Interviewer: The target is pleckstrin homology domain-containing family S member 1-like isoform X1, from Misgurnus anguillicaudatus, possibly just one domain of it. The binder is a nanobody, numbered sequentially along its chain.

Target: MCSKNAAANVEEMHTGFLYKSPPAVLRKNRISWKRRLFVLVKTSDSNFELRYYRNNKKKTLIKSIDVSSITELDCPKNDPFIEWICKAFKCTPSSVLFMKAENPKNKVQREYFFIGETSLEADGWFNALLQVRKTQQKT

Starting design: QVQLVESGGGLVQSGDSLRLSCTASGRTSLINIYGWYRQAPGKRRELVADIYGDSDPYYADSVKGRFTISRDNTKDTVYLQMNSLKPEDTAVYYCNAGNEEYDLEYWGKGTQVTVSS

How does the nanobody sit?

Designer: It faces a surface rich in lysine and arginine. In CDR3, Glu100, Glu101, Asp103 and Glu105 all form salt bridges, while CDR2 lies against the target's Arg54, Lys58, Thr60 and Ile62. Framework Trp107 rests on the target's Leu26 and Ile31. Structures and outcomes here are computed rather than measured, with each binding change reflecting how a structure prediction model rates the interface. The best design so far serves as the template for each round.

Interviewer: The first round is D50N+D103Y. What do those aspartates touch?

Designer: Asp50 in CDR2 pairs with the target's Arg54. Asp103 in CDR3 lies against the target's Pro23 and forms a salt bridge with its Arg110. Predicted binding is far weaker, and the model cannot place the variant reliably. Losing two charge pairs is a plausible cause, though their shares can't be separated.

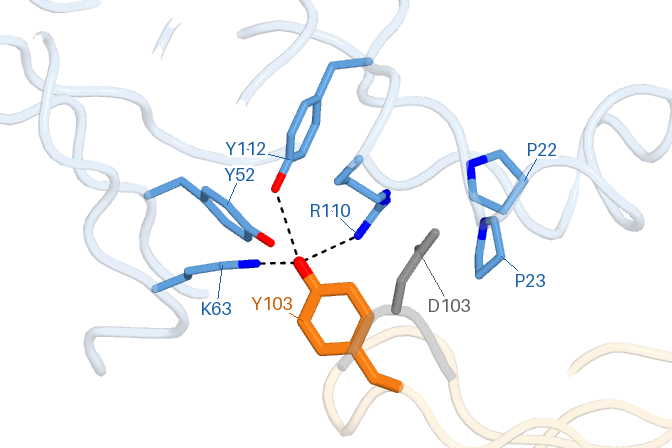
D103Y near the target's Pro23, Lys63 and Arg110, with the old side chain gray, the new one orange and target residues blue. Here and below, any dashes link polar atoms that lie close in one sampled model; the text counts only contacts that most of the models share.

Interviewer: And D50E+D103V, at the same positions?

Designer: The same bridges to the target's Arg54 and Arg110 are involved. This variant is inferior by the score, again with an uncertain pose. Glutamate keeps the charge but reaches farther, and valine cannot form a salt bridge, so either could be responsible.

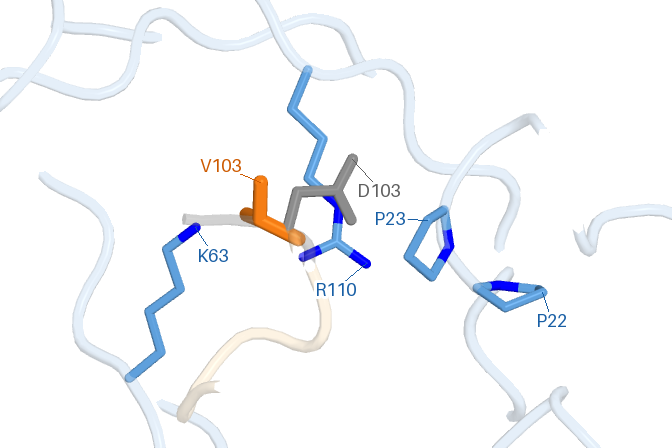
D103V laid onto the earlier design's pose, near the target's Pro23, Lys63 and Arg110.

Interviewer: What about D56E+L104D?

Designer: Asp56 in CDR2 bridges to the target's Lys58, and Leu104 in CDR3 only grazes the target's Pro23. The pair comes out behind in the prediction. With no dependable pose, the cause is unclear, but extra negative charge is evidently not enough by itself.

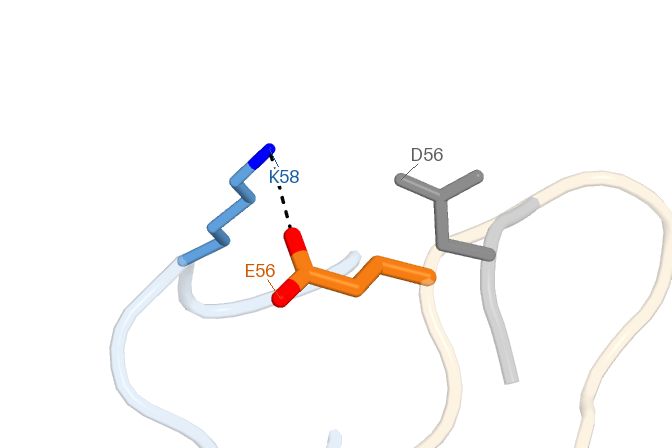
D56E beside the target's Lys58.

Interviewer: Next is Y52W+E105D.

Designer: The binder's Tyr52 in CDR2 lies across the target's Arg54, Thr60 and Ile62, hydrogen bonding to the Ile62 backbone. Glu105 in CDR3 contacts the target's Pro23 and Leu26 and pairs with its Lys34. Predicted binding is stronger, and this becomes the template.

Asp105 keeps those partners, while Trp52 retains only Thr60, and Asp103 leaves Pro23. Elsewhere, the binder's Tyr58, Tyr94 and Asn96 gain contacts with the target's Arg54, Ile31 and Lys34, respectively. The benefit may come from that broader resettling.

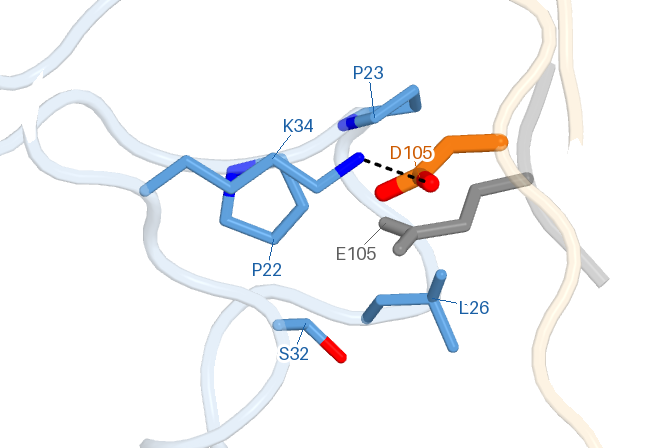
E105D among the target's Pro23, Leu26, Ser32 and Lys34.

Interviewer: What happens with I33E+W52F?

Designer: Ile33 in CDR1 has no consistent partner, and Trp52 rests on the target's Thr60. The variant is superior by the score, so both substitutions carry forward. Phe52 reaches the target's Arg54, Thr60 and Ile62, although the binder's Tyr58 eases off Arg54. The smaller ring probably fits this patch better than tryptophan. Glu33 just brushes the target's Arg36 and might add some attraction.

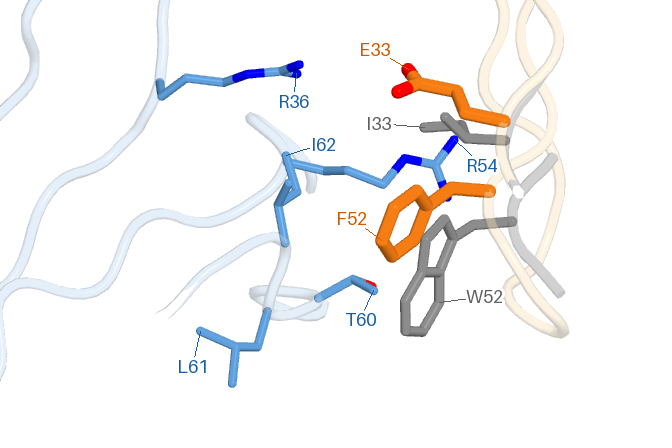
W52F and I33E with the target's Arg36, Arg54, Thr60 and Ile62.

Interviewer: Now Y58F+Y102I changes two tyrosines.

Designer: Tyr58 in CDR2 skims the target's Arg54 and Asn55. Tyr102 in CDR3 leans on the target's Lys105, and its backbone hydrogen bonds to the target's Asn106. The result falls far behind in the prediction. Phe58 settles against Asn55, but Ile102 makes no lasting contact, and the binder's Asp103 loses a hydrogen bond to the target's Asn103. A flat ring can lie along a lysine's carbon chain, and branched isoleucine may be a poor replacement.

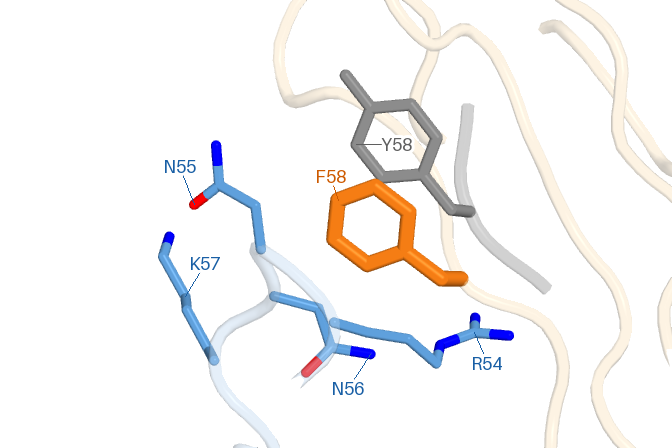
Y58F near the target's Arg54, Asn55 and Lys57.

Interviewer: How about S55V+E100M?

Designer: Ser55 in CDR2 lightly touches the target's Arg54 and Thr60. Glu100 in CDR3 has many target partners: salt bridges with Lys20 and Arg36, a hydrogen bond to Tyr52, packing against Tyr52 and Ile62, and a backbone hydrogen bond to Lys63. Predicted binding is much weaker, and no reliable pose emerges. Methionine has the length but lacks the carboxylate, making it the likelier cause.

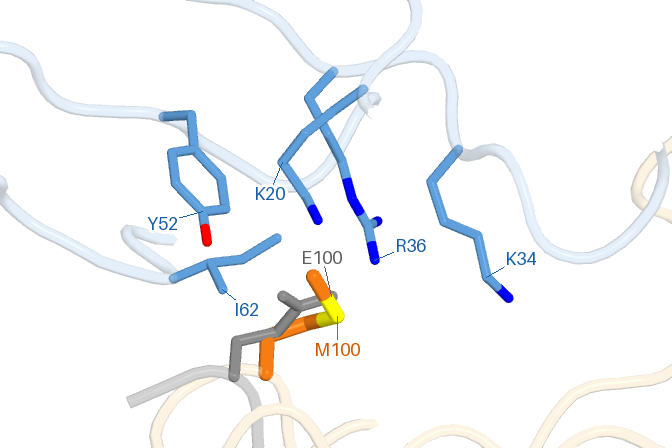
E100M among the target's Lys20, Arg36, Tyr52 and Ile62.

Interviewer: What does P57T+Y58E do?

Designer: Both CDR2 residues graze the target's Arg54, and Tyr58 also grazes its Asn55. This pair comes out ahead in the prediction and becomes the template. Thr57 stays peripheral, while Glu58 lies against Arg54 and hydrogen bonds to Asn55. The binder's Asp56 gains a salt bridge with Arg54 and a hydrogen bond to the target's Thr60. Replacing proline may let the loop adjust, and the added acid may suit the nearby arginine.

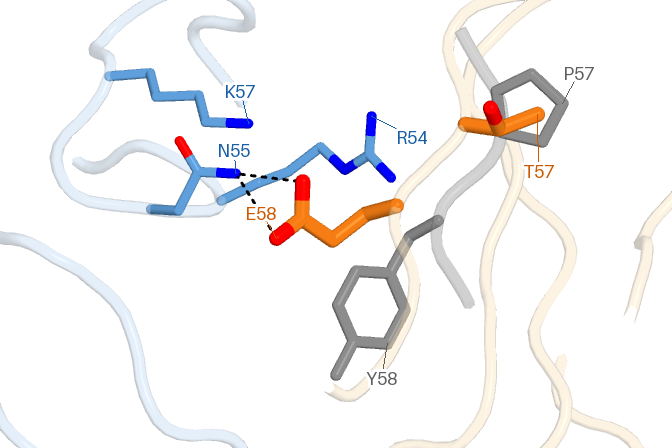
Y58E and P57T beside the target's Arg54, Asn55 and Lys57.

Interviewer: Then comes E100S+Y102Q.

Designer: Glu100 still bridges the target's Lys20 and Arg36, and Tyr102 still meets the target's Lys105 and Asn106. By the score, this variant is far inferior. Its placement is uncertain, but serine, like methionine, cannot supply those salt bridges. Losing the ring at 102 may compound the problem.

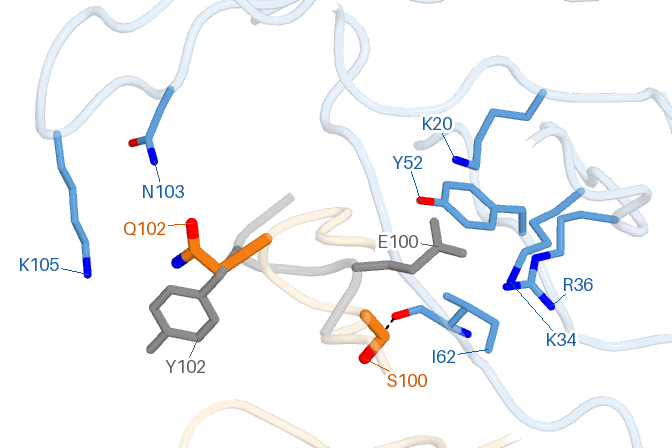
E100S and Y102Q with the target's Lys20, Arg36, Tyr52 and Lys105.

Interviewer: And D56E+T57H?

Designer: Asp56 now holds the target's Arg54 through a salt bridge and a backbone hydrogen bond, and also bonds to the target's Thr60. Thr57 only skims Arg54. Predicted binding is weaker. Glu56 keeps just the Thr60 bond, and His57 remains marginal. The extra methylene probably puts the carboxylate out of register with the arginine.

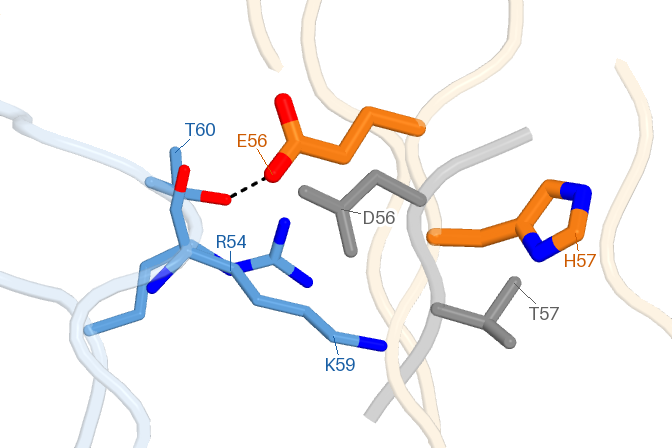
D56E and T57H near the target's Arg54, Lys59 and Thr60.

Interviewer: E58D+D105E shortens one acid and lengthens another.

Designer: Glu58 contacts the target's Arg54 and Asn55, while Asp105 touches the target's Pro23 and Leu26 and bridges to its Lys34. The variant comes out far ahead in the prediction and is the new template.

Asp58 merely brushes Arg54, and the binder's Asp56 now packs against that arginine. The restored Glu105 lies on Leu26 and hydrogen bonds to the target's Ser32, leaving Lys34 to bond with framework Tyr37. The binder's Tyr94 and Asn96 lose their contacts, and its Trp107 moves off Ser32. These exchanges don't clearly explain so large a gain, and neither substitution can be credited alone.

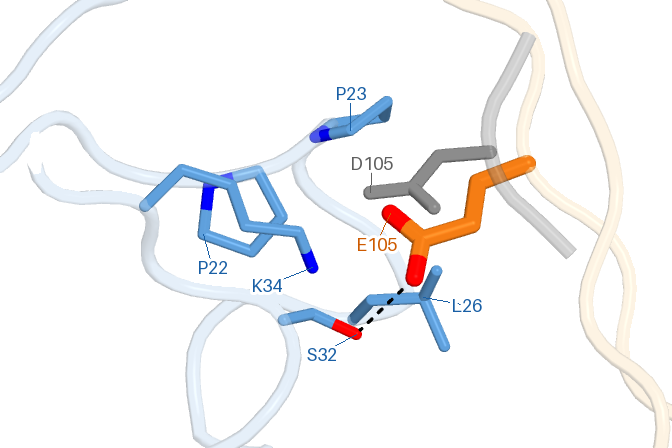
D105E with the target's Pro23, Leu26, Ser32 and Lys34.

Interviewer: What about T57S+Y102L?

Designer: Thr57 sits at the edge of the target's Arg54, and Tyr102 engages the target's Lys105 and Asn106. Predicted binding weakens. Ser57 behaves much like threonine, but Leu102 finds no stable partner. The binder's Glu100 loses hydrogen bonds to the target's Tyr52 and Lys63, and Asp103 loses its bond to the target's Asn103. This suggests that the tyrosine at 102 helps position its CDR3 neighbors.

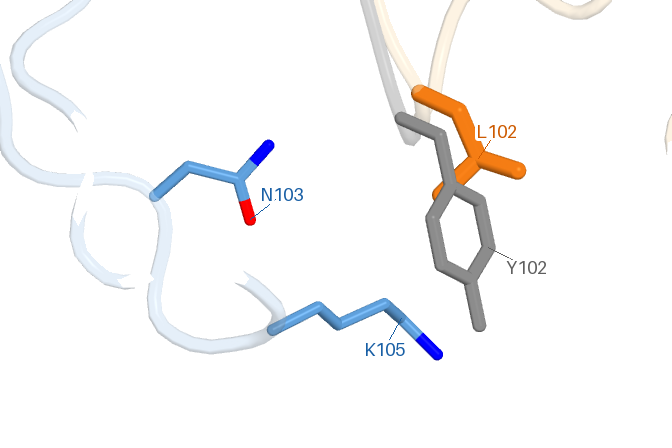
Y102L beside the target's Asn103 and Lys105.

Interviewer: How does D56K+Y102I fare?

Designer: Asp56 holds the target's Arg54 and Thr60, and Tyr102 has the same partners as before. The pair is inferior by the score. Lys56 only grazes Thr60, plausibly because its positive charge is unwelcome beside arginine, and Ile102 again goes unengaged. The binder's Phe52 leaves the target's Ile62, and Glu100 loses the same two hydrogen bonds. New contacts from Glu100 to the target's Lys20 and from Glu101 to its Lys63 apparently don't compensate.

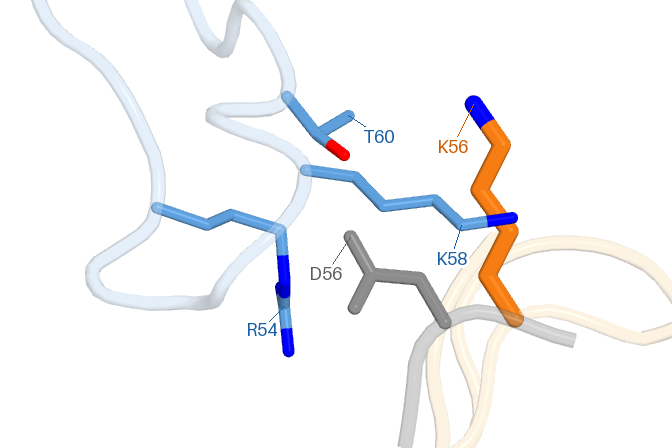
D56K near the target's Arg54, Lys58 and Thr60.

Interviewer: And D58Q+E101S?

Designer: Asp58 lightly touches the target's Arg54. Glu101 in CDR3 rests on the target's Lys63, with a backbone hydrogen bond to its Asn103. Predicted binding is essentially unchanged, so the template stays. Gln58 lies against Arg54. Ser101 keeps the Asn103 bond, touches the target's Lys105 and bonds to the backbone of its Ile62. Neither acid was in a salt bridge, which may explain why neutral polar residues can stand in.

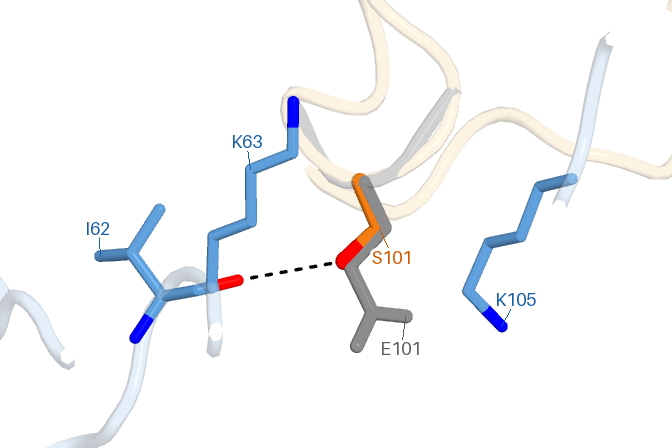
E101S among the target's Ile62, Lys63 and Lys105.

Interviewer: What happens with Y102H+D103G?

Designer: Tyr102 meets the target's Lys105 and Asn106, while Asp103 bridges the target's Lys63 and Arg110 and hydrogen bonds to its Asn103. This variant lands far behind in the prediction. His102 holds no consistent contact, and Gly103 only brushes the target's Pro23. The binder's Glu100 and Glu101 lose their backbone bonds, and Trp107 slips off the target's Leu26. Removing the carboxylate and adding glycine's flexibility probably loosens CDR3, and histidine seems not to replace tyrosine.

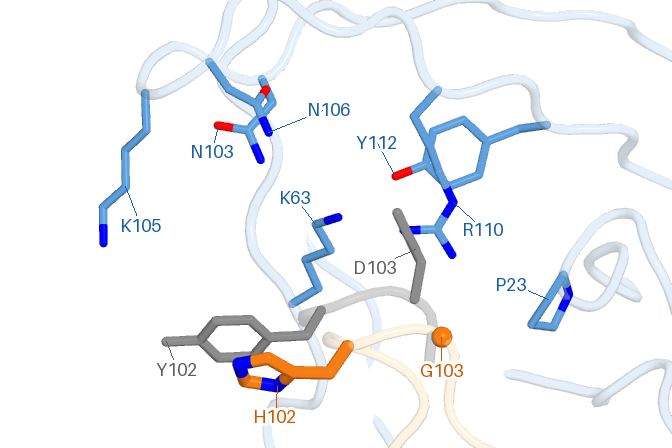
D103G and Y102H with the target's Lys63, Asn103, Lys105 and Arg110.

Interviewer: Which design is best overall?

Designer: The template from round eleven, which carries I33E+Y52F+P57T+Y58D relative to the start. Its predicted binding is far stronger than the starting design's, and the interface is modelled with confidence.

Final design: QVQLVESGGGLVQSGDSLRLSCTASGRTSLINEYGWYRQAPGKRRELVADIFGDSDTDYADSVKGRFTISRDNTKDTVYLQMNSLKPEDTAVYYCNAGNEEYDLEYWGKGTQVTVSS

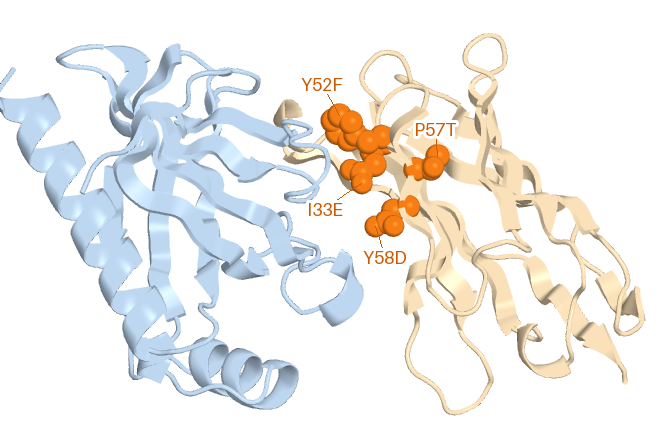
The final complex, with the target pale blue, the binder pale orange and side chains that differ from the start as orange spheres.

Interviewer: So what does this target want from a binder?

Designer: The predictions favor acids placed precisely against its basic residues: Glu100 at the target's Lys20 and Arg36, Asp103 at its Lys63 and Arg110, and Asp50 and Asp56 around its Arg54. They also favor aromatic packing, with Phe52 across the target's Arg54, Thr60 and Ile62, Tyr102 along its Lys105, and framework Tyr37 and Trp107 on the patch formed by its Leu26 and Ile31. Glu105 adjoins that patch in the best design, while positions 58 and 101 appear to accept neutral polar side chains.

The changes to avoid are removing the charge at 100 or 103, lengthening the aspartates at 50 or 56, putting a positive charge at 56, and replacing Tyr102. Every substitution came paired with another, so these preferences for individual positions remain inferences.